# Antibody variants against the carrier domain of enniatin synthetase

The target is the carrier domain of enniatin synthetase from Fusarium oxysporum: APRTEVEKMLCEEFAAGLGVPVGITDNFFDLGGHSLMATKLAVRIGRRLDTAITVKDIFDYPVLFQLAKKLESSH

The starting binder is an antibody Fv: VH: QVQLVQSGAEVKKPGASVKVSCKAFGYTFTLAEIHWVRQAPGQGLEWVGWIMPYIGVTRYAQKFQGRVTMTRDTSISTAYMELSRLRSDDTAVYYCARYQFTPEEWEISWGQGTMVTVSS VL: DIQMTQSPSSVSASVGDRVTIACQASQYIDDFLNWYQQRPGKAPQLLIYAADTLQSGVPSRFSGSGSGTDFTLTINSLQPEDFATYYCQQLRSSRFTFGGGTKLEIK

This is the structural model for those sequences.
Amino acid sequence: APRTEVEKMLCEEFAAGLGVPVGITDNFFDLGGHSLMATKLAVRIGRRLDTAITVKDIFDYPVLFQLAKKLESSH
Amino acid sequence: QVQLVQSGAEVKKPGASVKVSCKAFGYTFTLAEIHWVRQAPGQGLEWVGWIMPYIGVTRYAQKFQGRVTMTRDTSISTAYMELSRLRSDDTAVYYCARYQFTPEEWEISWGQGTMVTVSS
Amino acid sequence: DIQMTQSPSSVSASVGDRVTIACQASQYIDDFLNWYQQRPGKAPQLLIYAADTLQSGVPSRFSGSGSGTDFTLTINSLQPEDFATYYCQQLRSSRFTFGGGTKLEIK
């Protein structure tokens, strides 16, 4: 279950983008992610957090709680 | 400016394997998917699969699962497609294509194609 | 894999005609659909993405419509350079399947 506001936001955005329920331990690629989706998610997430996030960030941290930690530490 | 240069034509016997290369120029190789698409003579386009060079994740069309392997060497910006247990109906031009979506539009660039002929 | 069905498989038309090509997906793909033009002996070229958005440099006589499962490509006022084969491709799933193609021939 999501424990932080960033984790909650990531689960929401990934679920909307991928069309499946998403939890914090899920892997973007295992859920059917690909580079088009990663690009769209990076834009949406960047807008919500008012910060720069890239496709590379999603590829480096494809498990959601790990991505959340990366994004939280960048604040 | 973006260019994908593929290896030359191949003639193979049934049962053999072929490995086609696709060398990328003019962009950051690791951040765009490389797709492989084939076209048999007089036939339509058939998607074979993609590789994401940054992490090496692949996806293949079900038809090719178990016969195709896509790899890359990021140090020379080159993607590879290997197709095994070749049959005469694998005769086709094989294209690599860079699929990169920017927030505004696609940047899709195609290699020149590699003719693979499978004949006895 | 998501099946993409194009119709017709071929169409004969004259310069100046209006042509419509259909593409149907076997399941919901939202607007994740590209249209390509392929001239003989050449690699395909992207015309339309997101079902209805023209790629840069593509003439305005090309248009796309649809979402969900049913899509169309329309060419208004055909030009001699438009005689080619057209393909749709879905990008909703991670397995980017093409339609079977529609060959547009001069009448």

The target site centres on loop residue H34 and the adjoining helix, which carries S35, L36, M37, T39, K40 and V43. Target F29, K56, F59 and D60 meet the antibody's second heavy-chain loop, CDR-H2, while target G17 meets the light chain.

Binder residues are marked HC (heavy chain) or LC (light chain), and numbering is sequential along each chain. All structures here are computed rather than measured, so every effect on binding is a prediction.

## Round 1

HC Y54 in CDR-H2 hydrogen-bonds to target K56 and D60 and rests against both, as well as target F59. Can HC Y54F be regarded as beneficial for engagement of the target?

Prediction: No, it is highly detrimental. The variant has no reliable modelled placement. Phenylalanine lacks only the hydroxyl, which suggests that the hydrogen bonds matter. The start remains the running best.

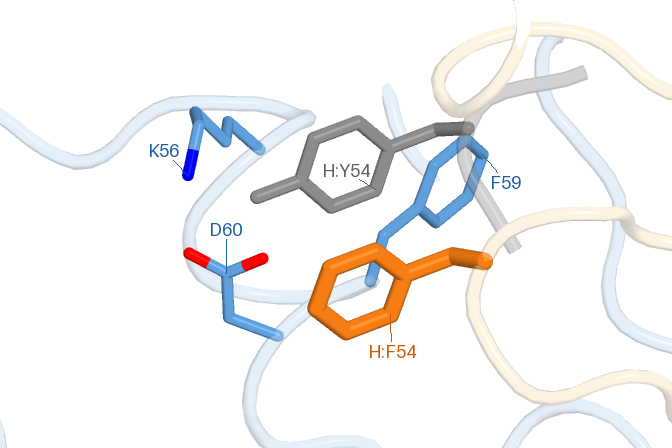
HC Y54F is shown near target K56, F59 and D60, with the old side chain gray, the new one orange and target residues blue. These views use one predicted model apiece and draw its polar contacts as dashes; the discussion ignores those that don't recur across predictions.

## Round 2

In CDR-H1, HC T30 has no stable target contact, while HC E33 touches target S35 and hydrogen-bonds to its side chain and backbone. Does combining HC T30I with HC E33D compromise binding relative to the running best?

Prediction: No, it is an improvement, and both changes carry forward. HC I30 makes no lasting contact, and HC D33 keeps just the side-chain bond to target S35. HC M52 gains contact with target F29 and S35, and the LC R92 backbone bonds to target H34, though HC F101 loses its backbone bond to target T39. The shorter acid may let neighbouring loops settle closer, but neither change can be credited alone.

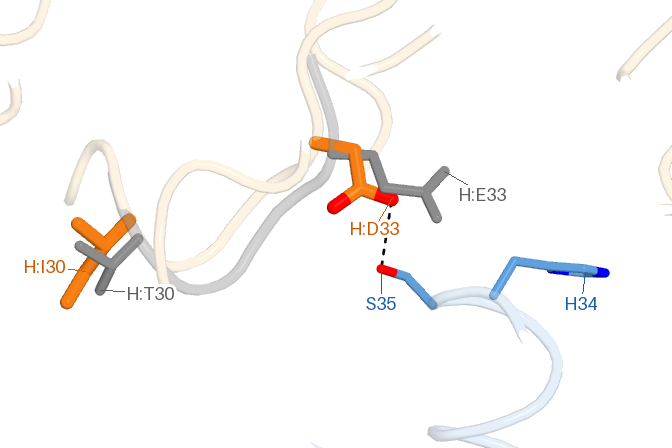
HC E33D and HC T30I are shown with target H34 and S35.

## Round 3

HC D33 hydrogen-bonds to target S35. Is the HC D33N variant worse at binding the target than the running best?

Prediction: Yes, it is far worse, and no dependable complex emerges. Asparagine is similar in size but neutral, so the serine hydroxyl probably favors a charged carboxylate as its acceptor.

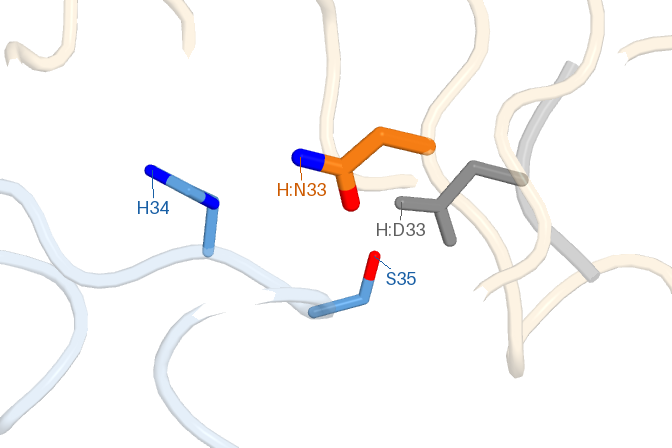
HC D33N is shown beside target H34 and S35.

## Round 4

LC S94 in CDR-L3 lies against target H34. How does predicted affinity respond to LC S94Y?

Prediction: Predicted affinity falls sharply. The new contacts are uncertain, but a bulky ring may not fit where serine approaches the target loop.

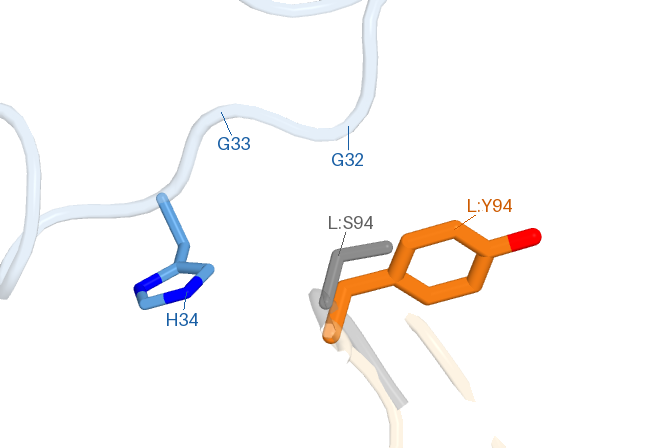
LC S94Y is shown with target G32, G33 and H34.

## Round 5

LC S94H replaces the same serine, next to target H34, with a smaller, more polar ring than tyrosine's. Can it be regarded as beneficial?

Prediction: No, it is strongly detrimental, and the binding geometry is unresolved. Histidine can hydrogen-bond as serine does, so its size is the likelier problem.

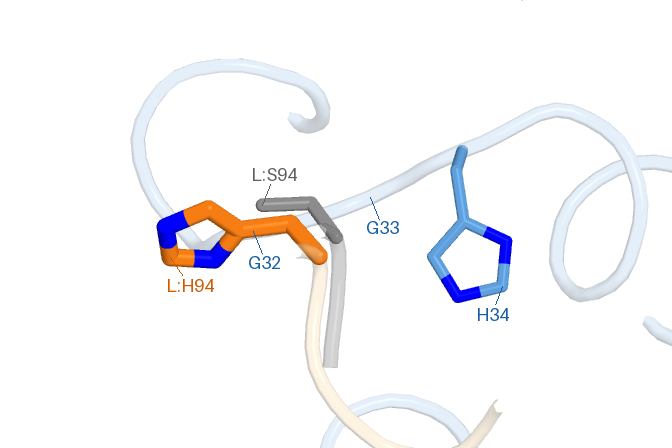
LC S94H is shown near target G32, G33 and H34.

## Round 6

In the round 2 design, HC Y54 still touches target K56, F59 and D60 and bonds to the two charged residues. Does HC Y54F compromise binding in this background?

Prediction: Yes, it compromises it severely. HC F54 stays against target K56 and F59 but loses both hydrogen bonds and all contact with target D60. In CDR-H3, HC F101 loses target K40, and HC P103 loses target T39 and V43. The hydroxyl may therefore help position the heavy chain beyond its own loop.

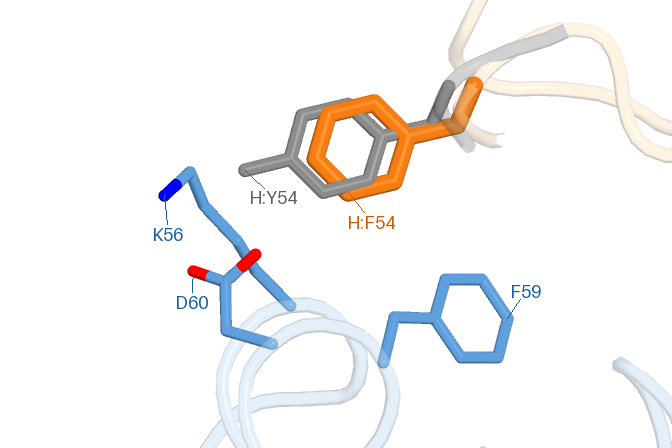
HC Y54F is shown with target K56, F59 and D60.

## Round 7

HC Y54 bridges target K56 and D60, while LC F96 in CDR-L3 leans on target H34. Is the variant with HC Y54R and LC F96Y worse at binding than the running best?

Prediction: No, it is about equivalent, and neither change is kept. HC R54 forms a salt bridge with target D60 but brings positive charge close to target K56. LC Y96 adds a hydrogen bond to target H34, while the LC L91 backbone loses one. Gains and losses plausibly cancel.

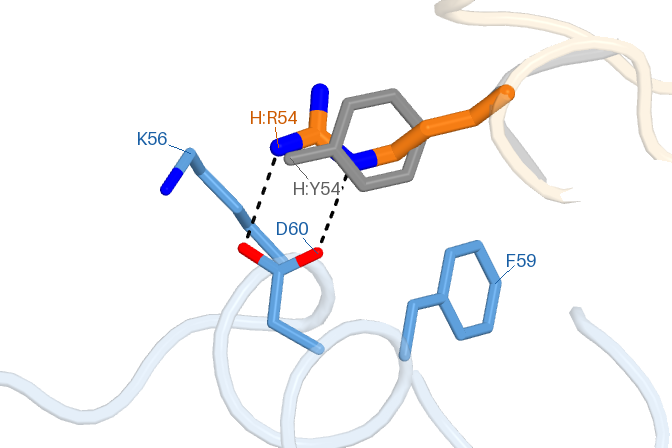
HC Y54R is shown beside target K56, F59 and D60.

## Round 8

LC S94T adds a methyl group to the serine that touches target H34. What happens to predicted affinity?

Prediction: Predicted affinity falls steeply, with no trustworthy arrangement of the complex. Since the hydroxyl is retained, this result and the two ring substitutions suggest very little spare room.

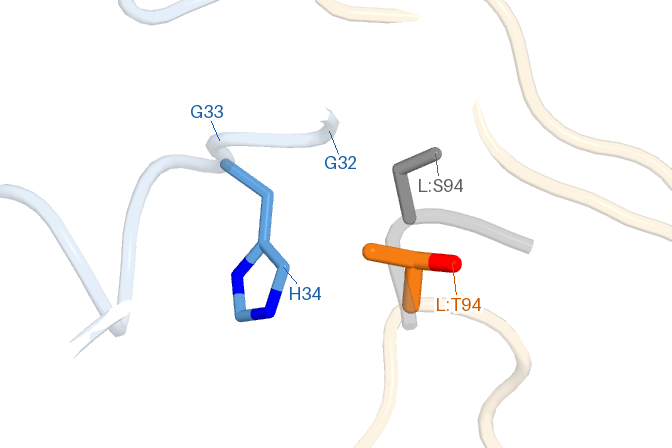
LC S94T is shown with target G32, G33 and H34.

## Round 9

HC Y54R now comes alone, replacing the tyrosine that contacts target K56, F59 and D60. Can it be regarded as beneficial for engagement?

Prediction: No, it is detrimental. Arginine again pairs with target D60, which apparently does not repay the lost contact with target F59 and the like charge near target K56. Comparison with round 7 suggests that LC F96Y offsets the cost there.

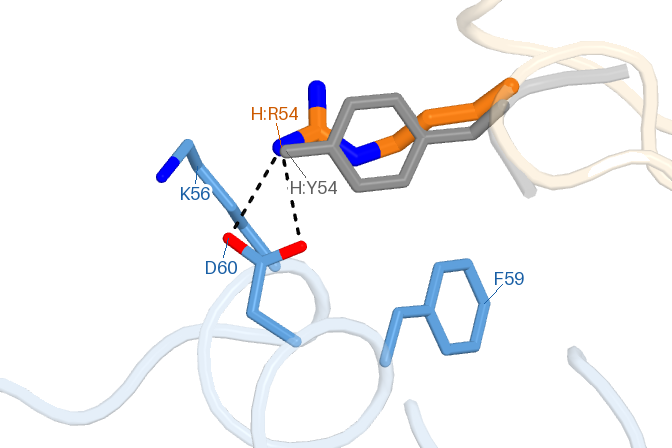
HC Y54R is shown near target K56, F59 and D60.

## Round 10

LC F32 in CDR-L1 covers target L36 and K40. LC L91 in CDR-L3 also touches target L36, and its backbone bonds to target H34. Do LC F32D and LC L91S together compromise binding?

Prediction: Yes, they compromise it. LC D32 gains a salt bridge to target K40, but LC S91 only grazes target H34 and L36. HC F101 shifts from target T39 and K40 toward S35, and LC R92 loses its bond to target G17. Reduced hydrophobic cover over target L36 is a likely cost, though the two changes cannot be separated.

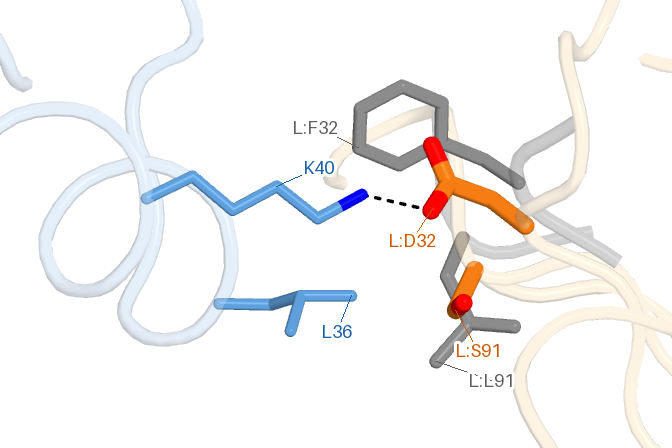
LC F32D and LC L91S are shown with target L36 and K40.

## Round 11

HC Y54K puts a flexible amine in place of the tyrosine bonded to target K56 and D60. Is this variant worse at binding than the running best?

Prediction: Yes, it is much worse, and its contacts cannot be assigned. Lysine may be repelled by target K56, as arginine may be, while lacking arginine's flat group for packing and multiple hydrogen bonds.

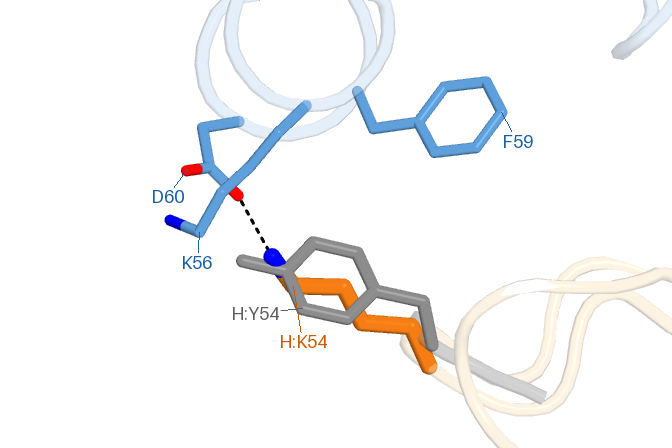
HC Y54K is shown beside target K56, F59 and D60.

## Round 12

LC R92 in CDR-L3 hydrogen-bonds to the backbone of target G17 and L18, and its own backbone bonds to target H34. HC Y54 engages target K56, F59 and D60. How does predicted affinity respond to HC Y54E with LC R92F?

Prediction: Predicted affinity falls a long way, leaving no clear bound structure. Glutamate could repel target D60, and phenylalanine cannot donate arginine's side-chain hydrogen bonds. Either change, or both, could be responsible.

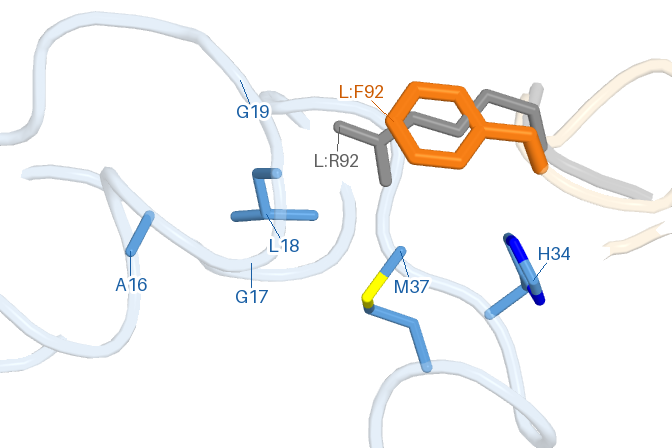
LC R92F is shown with target A16, G17, L18, G19, H34 and M37.

## Round 13

LC R92V shortens the side chain that reaches the backbone of target G17 and L18. Can this change be regarded as beneficial?

Prediction: No, it is very detrimental. The variant cannot be placed with confidence, but valine has neither the reach nor the donors to engage those carbonyls, which probably explains the loss.

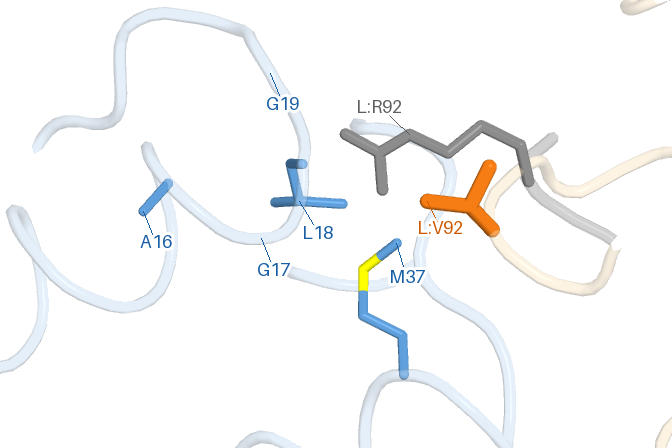
LC R92V is shown near target A16, G17, L18, G19 and M37.

## Round 14

HC M52 in CDR-H2 sits against target F29, S35 and F59. Does HC M52I compromise binding relative to the running best?

Prediction: No, it is a large improvement and joins the running best. HC I52 keeps both phenylalanine contacts and leaves target S35, while HC I55 gains target F59. HC F101 loses target K40, and HC P103 loses target T39. A branched, less flexible side chain may fit the aromatic patch well enough to outweigh those losses.

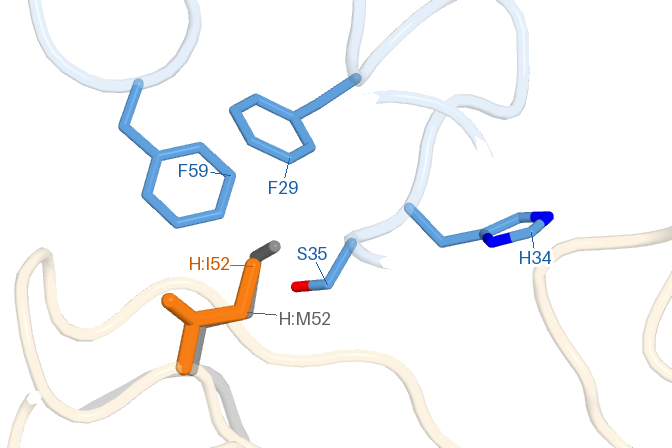
HC M52I is shown with target F29, H34, S35 and F59.

## Round 15

HC D33 bonds to target S35, and LC F32 now touches target L36, M37 and K40. Is the variant with HC D33I and LC F32Y worse at binding than the running best?

Prediction: Yes, it is far worse, with no convincing docked arrangement. Isoleucine's side chain cannot bond to the serine, a likely cost given round 3, but the added tyrosine hydroxyl may also contribute.

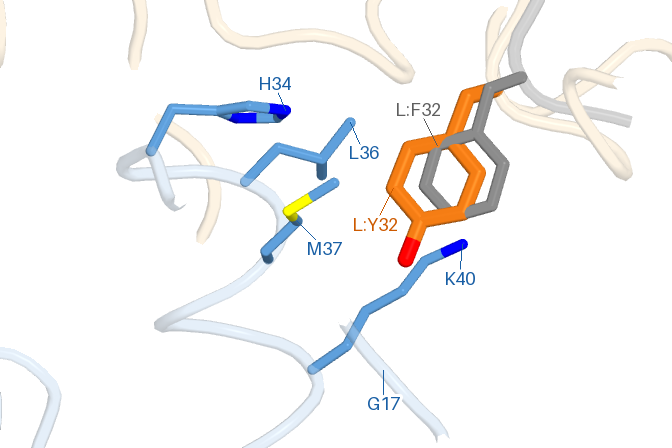
LC F32Y is shown near target G17, H34, L36, M37 and K40.

## Round 16

HC W106 in CDR-H3 rests on target L36. What does HC W106T do to predicted affinity?

Prediction: Predicted affinity rises, and the change carries forward. HC T106 makes no persistent target contact, but HC F101 gains target S35 and HC P103 regains target T39. Removing the large indole may let the rest of the loop lie better along the helix.

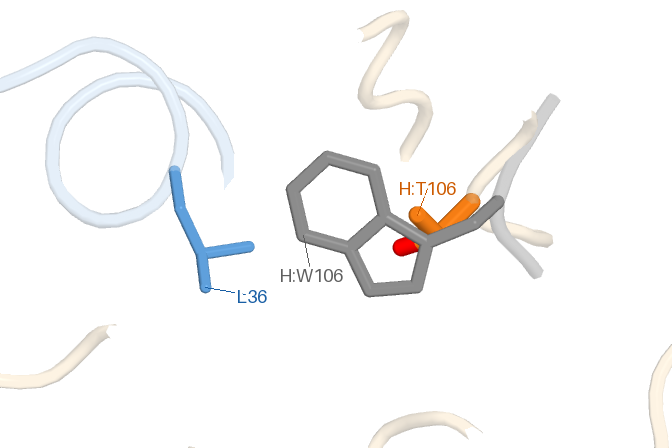
HC W106T is shown with target L36.

## Round 17

HC I55 in CDR-H2 touches target F29 and F59. Can HC I55T be regarded as beneficial for engagement?

Prediction: No, it is essentially inconsequential, and isoleucine stays. HC T55 keeps target F59 but loses target F29, which neighbouring side chains perhaps cover well enough.

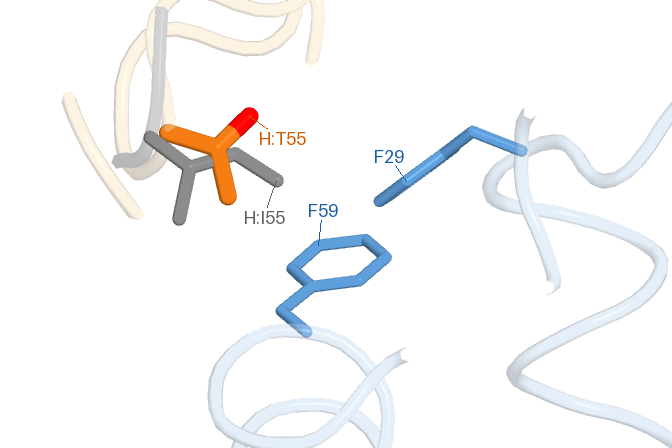
HC I55T is shown beside target F29 and F59.

## Round 18

HC R59 in CDR-H2 hydrogen-bonds to the backbone of target F29. Does HC R59E compromise binding?

Prediction: No, it roughly matches the running best, which is retained. HC E59 has no stable target contact. The arginine's bond may add little because water can replace it.

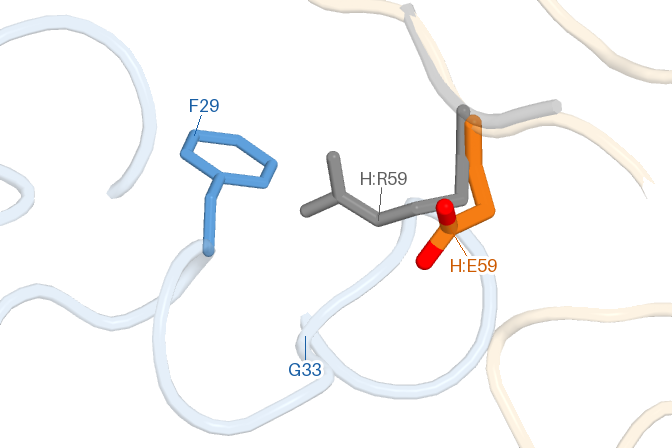
HC R59E is shown with target F29 and G33.

## The overall best design

The round 16 design carries HC T30I, E33D, M52I and W106T, with the light chain unchanged. It is predicted to bind far better than the start, and its modelled interface is well defined.

Its sequence is: VH: QVQLVQSGAEVKKPGASVKVSCKAFGYTFILADIHWVRQAPGQGLEWVGWIIPYIGVTRYAQKFQGRVTMTRDTSISTAYMELSRLRSDDTAVYYCARYQFTPEETEISWGQGTMVTVSS VL: DIQMTQSPSSVSASVGDRVTIACQASQYIDDFLNWYQQRPGKAPQLLIYAADTLQSGVPSRFSGSGSGTDFTLTINSLQPEDFATYYCQQLRSSRFTFGGGTKLEIK

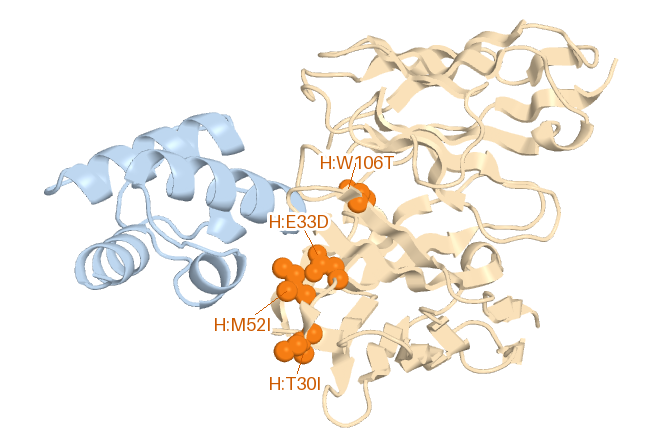
The whole final complex is shown with the target pale blue, the binder pale orange and the side chains that differ from the start as orange spheres.

## What this target wants from a binder

The predictions favor three polar anchors: HC Y54 between target K56 and D60, a short acid at HC D33 for target S35, and the long hydrogen-bond donor LC R92 for the backbone around target G17. Beside target H34, they favor keeping LC S94 small.

They also favor hydrophobic cover in two places. Branched HC I52 suits target F29 and F59, supported by HC I55 and V57, while LC F32 and L91 together shield target L36. HC F101 and P103 follow the helix, and predicted binding is better with threonine than tryptophan at HC 106. HC 55 tolerates threonine, and HC 59 tolerates glutamate.

The predictions argue against neutralizing HC D33, removing the HC Y54 hydroxyl or putting a charge there, enlarging LC S94, making LC R92 hydrophobic, or exchanging both LC F32 and L91 for small polar residues.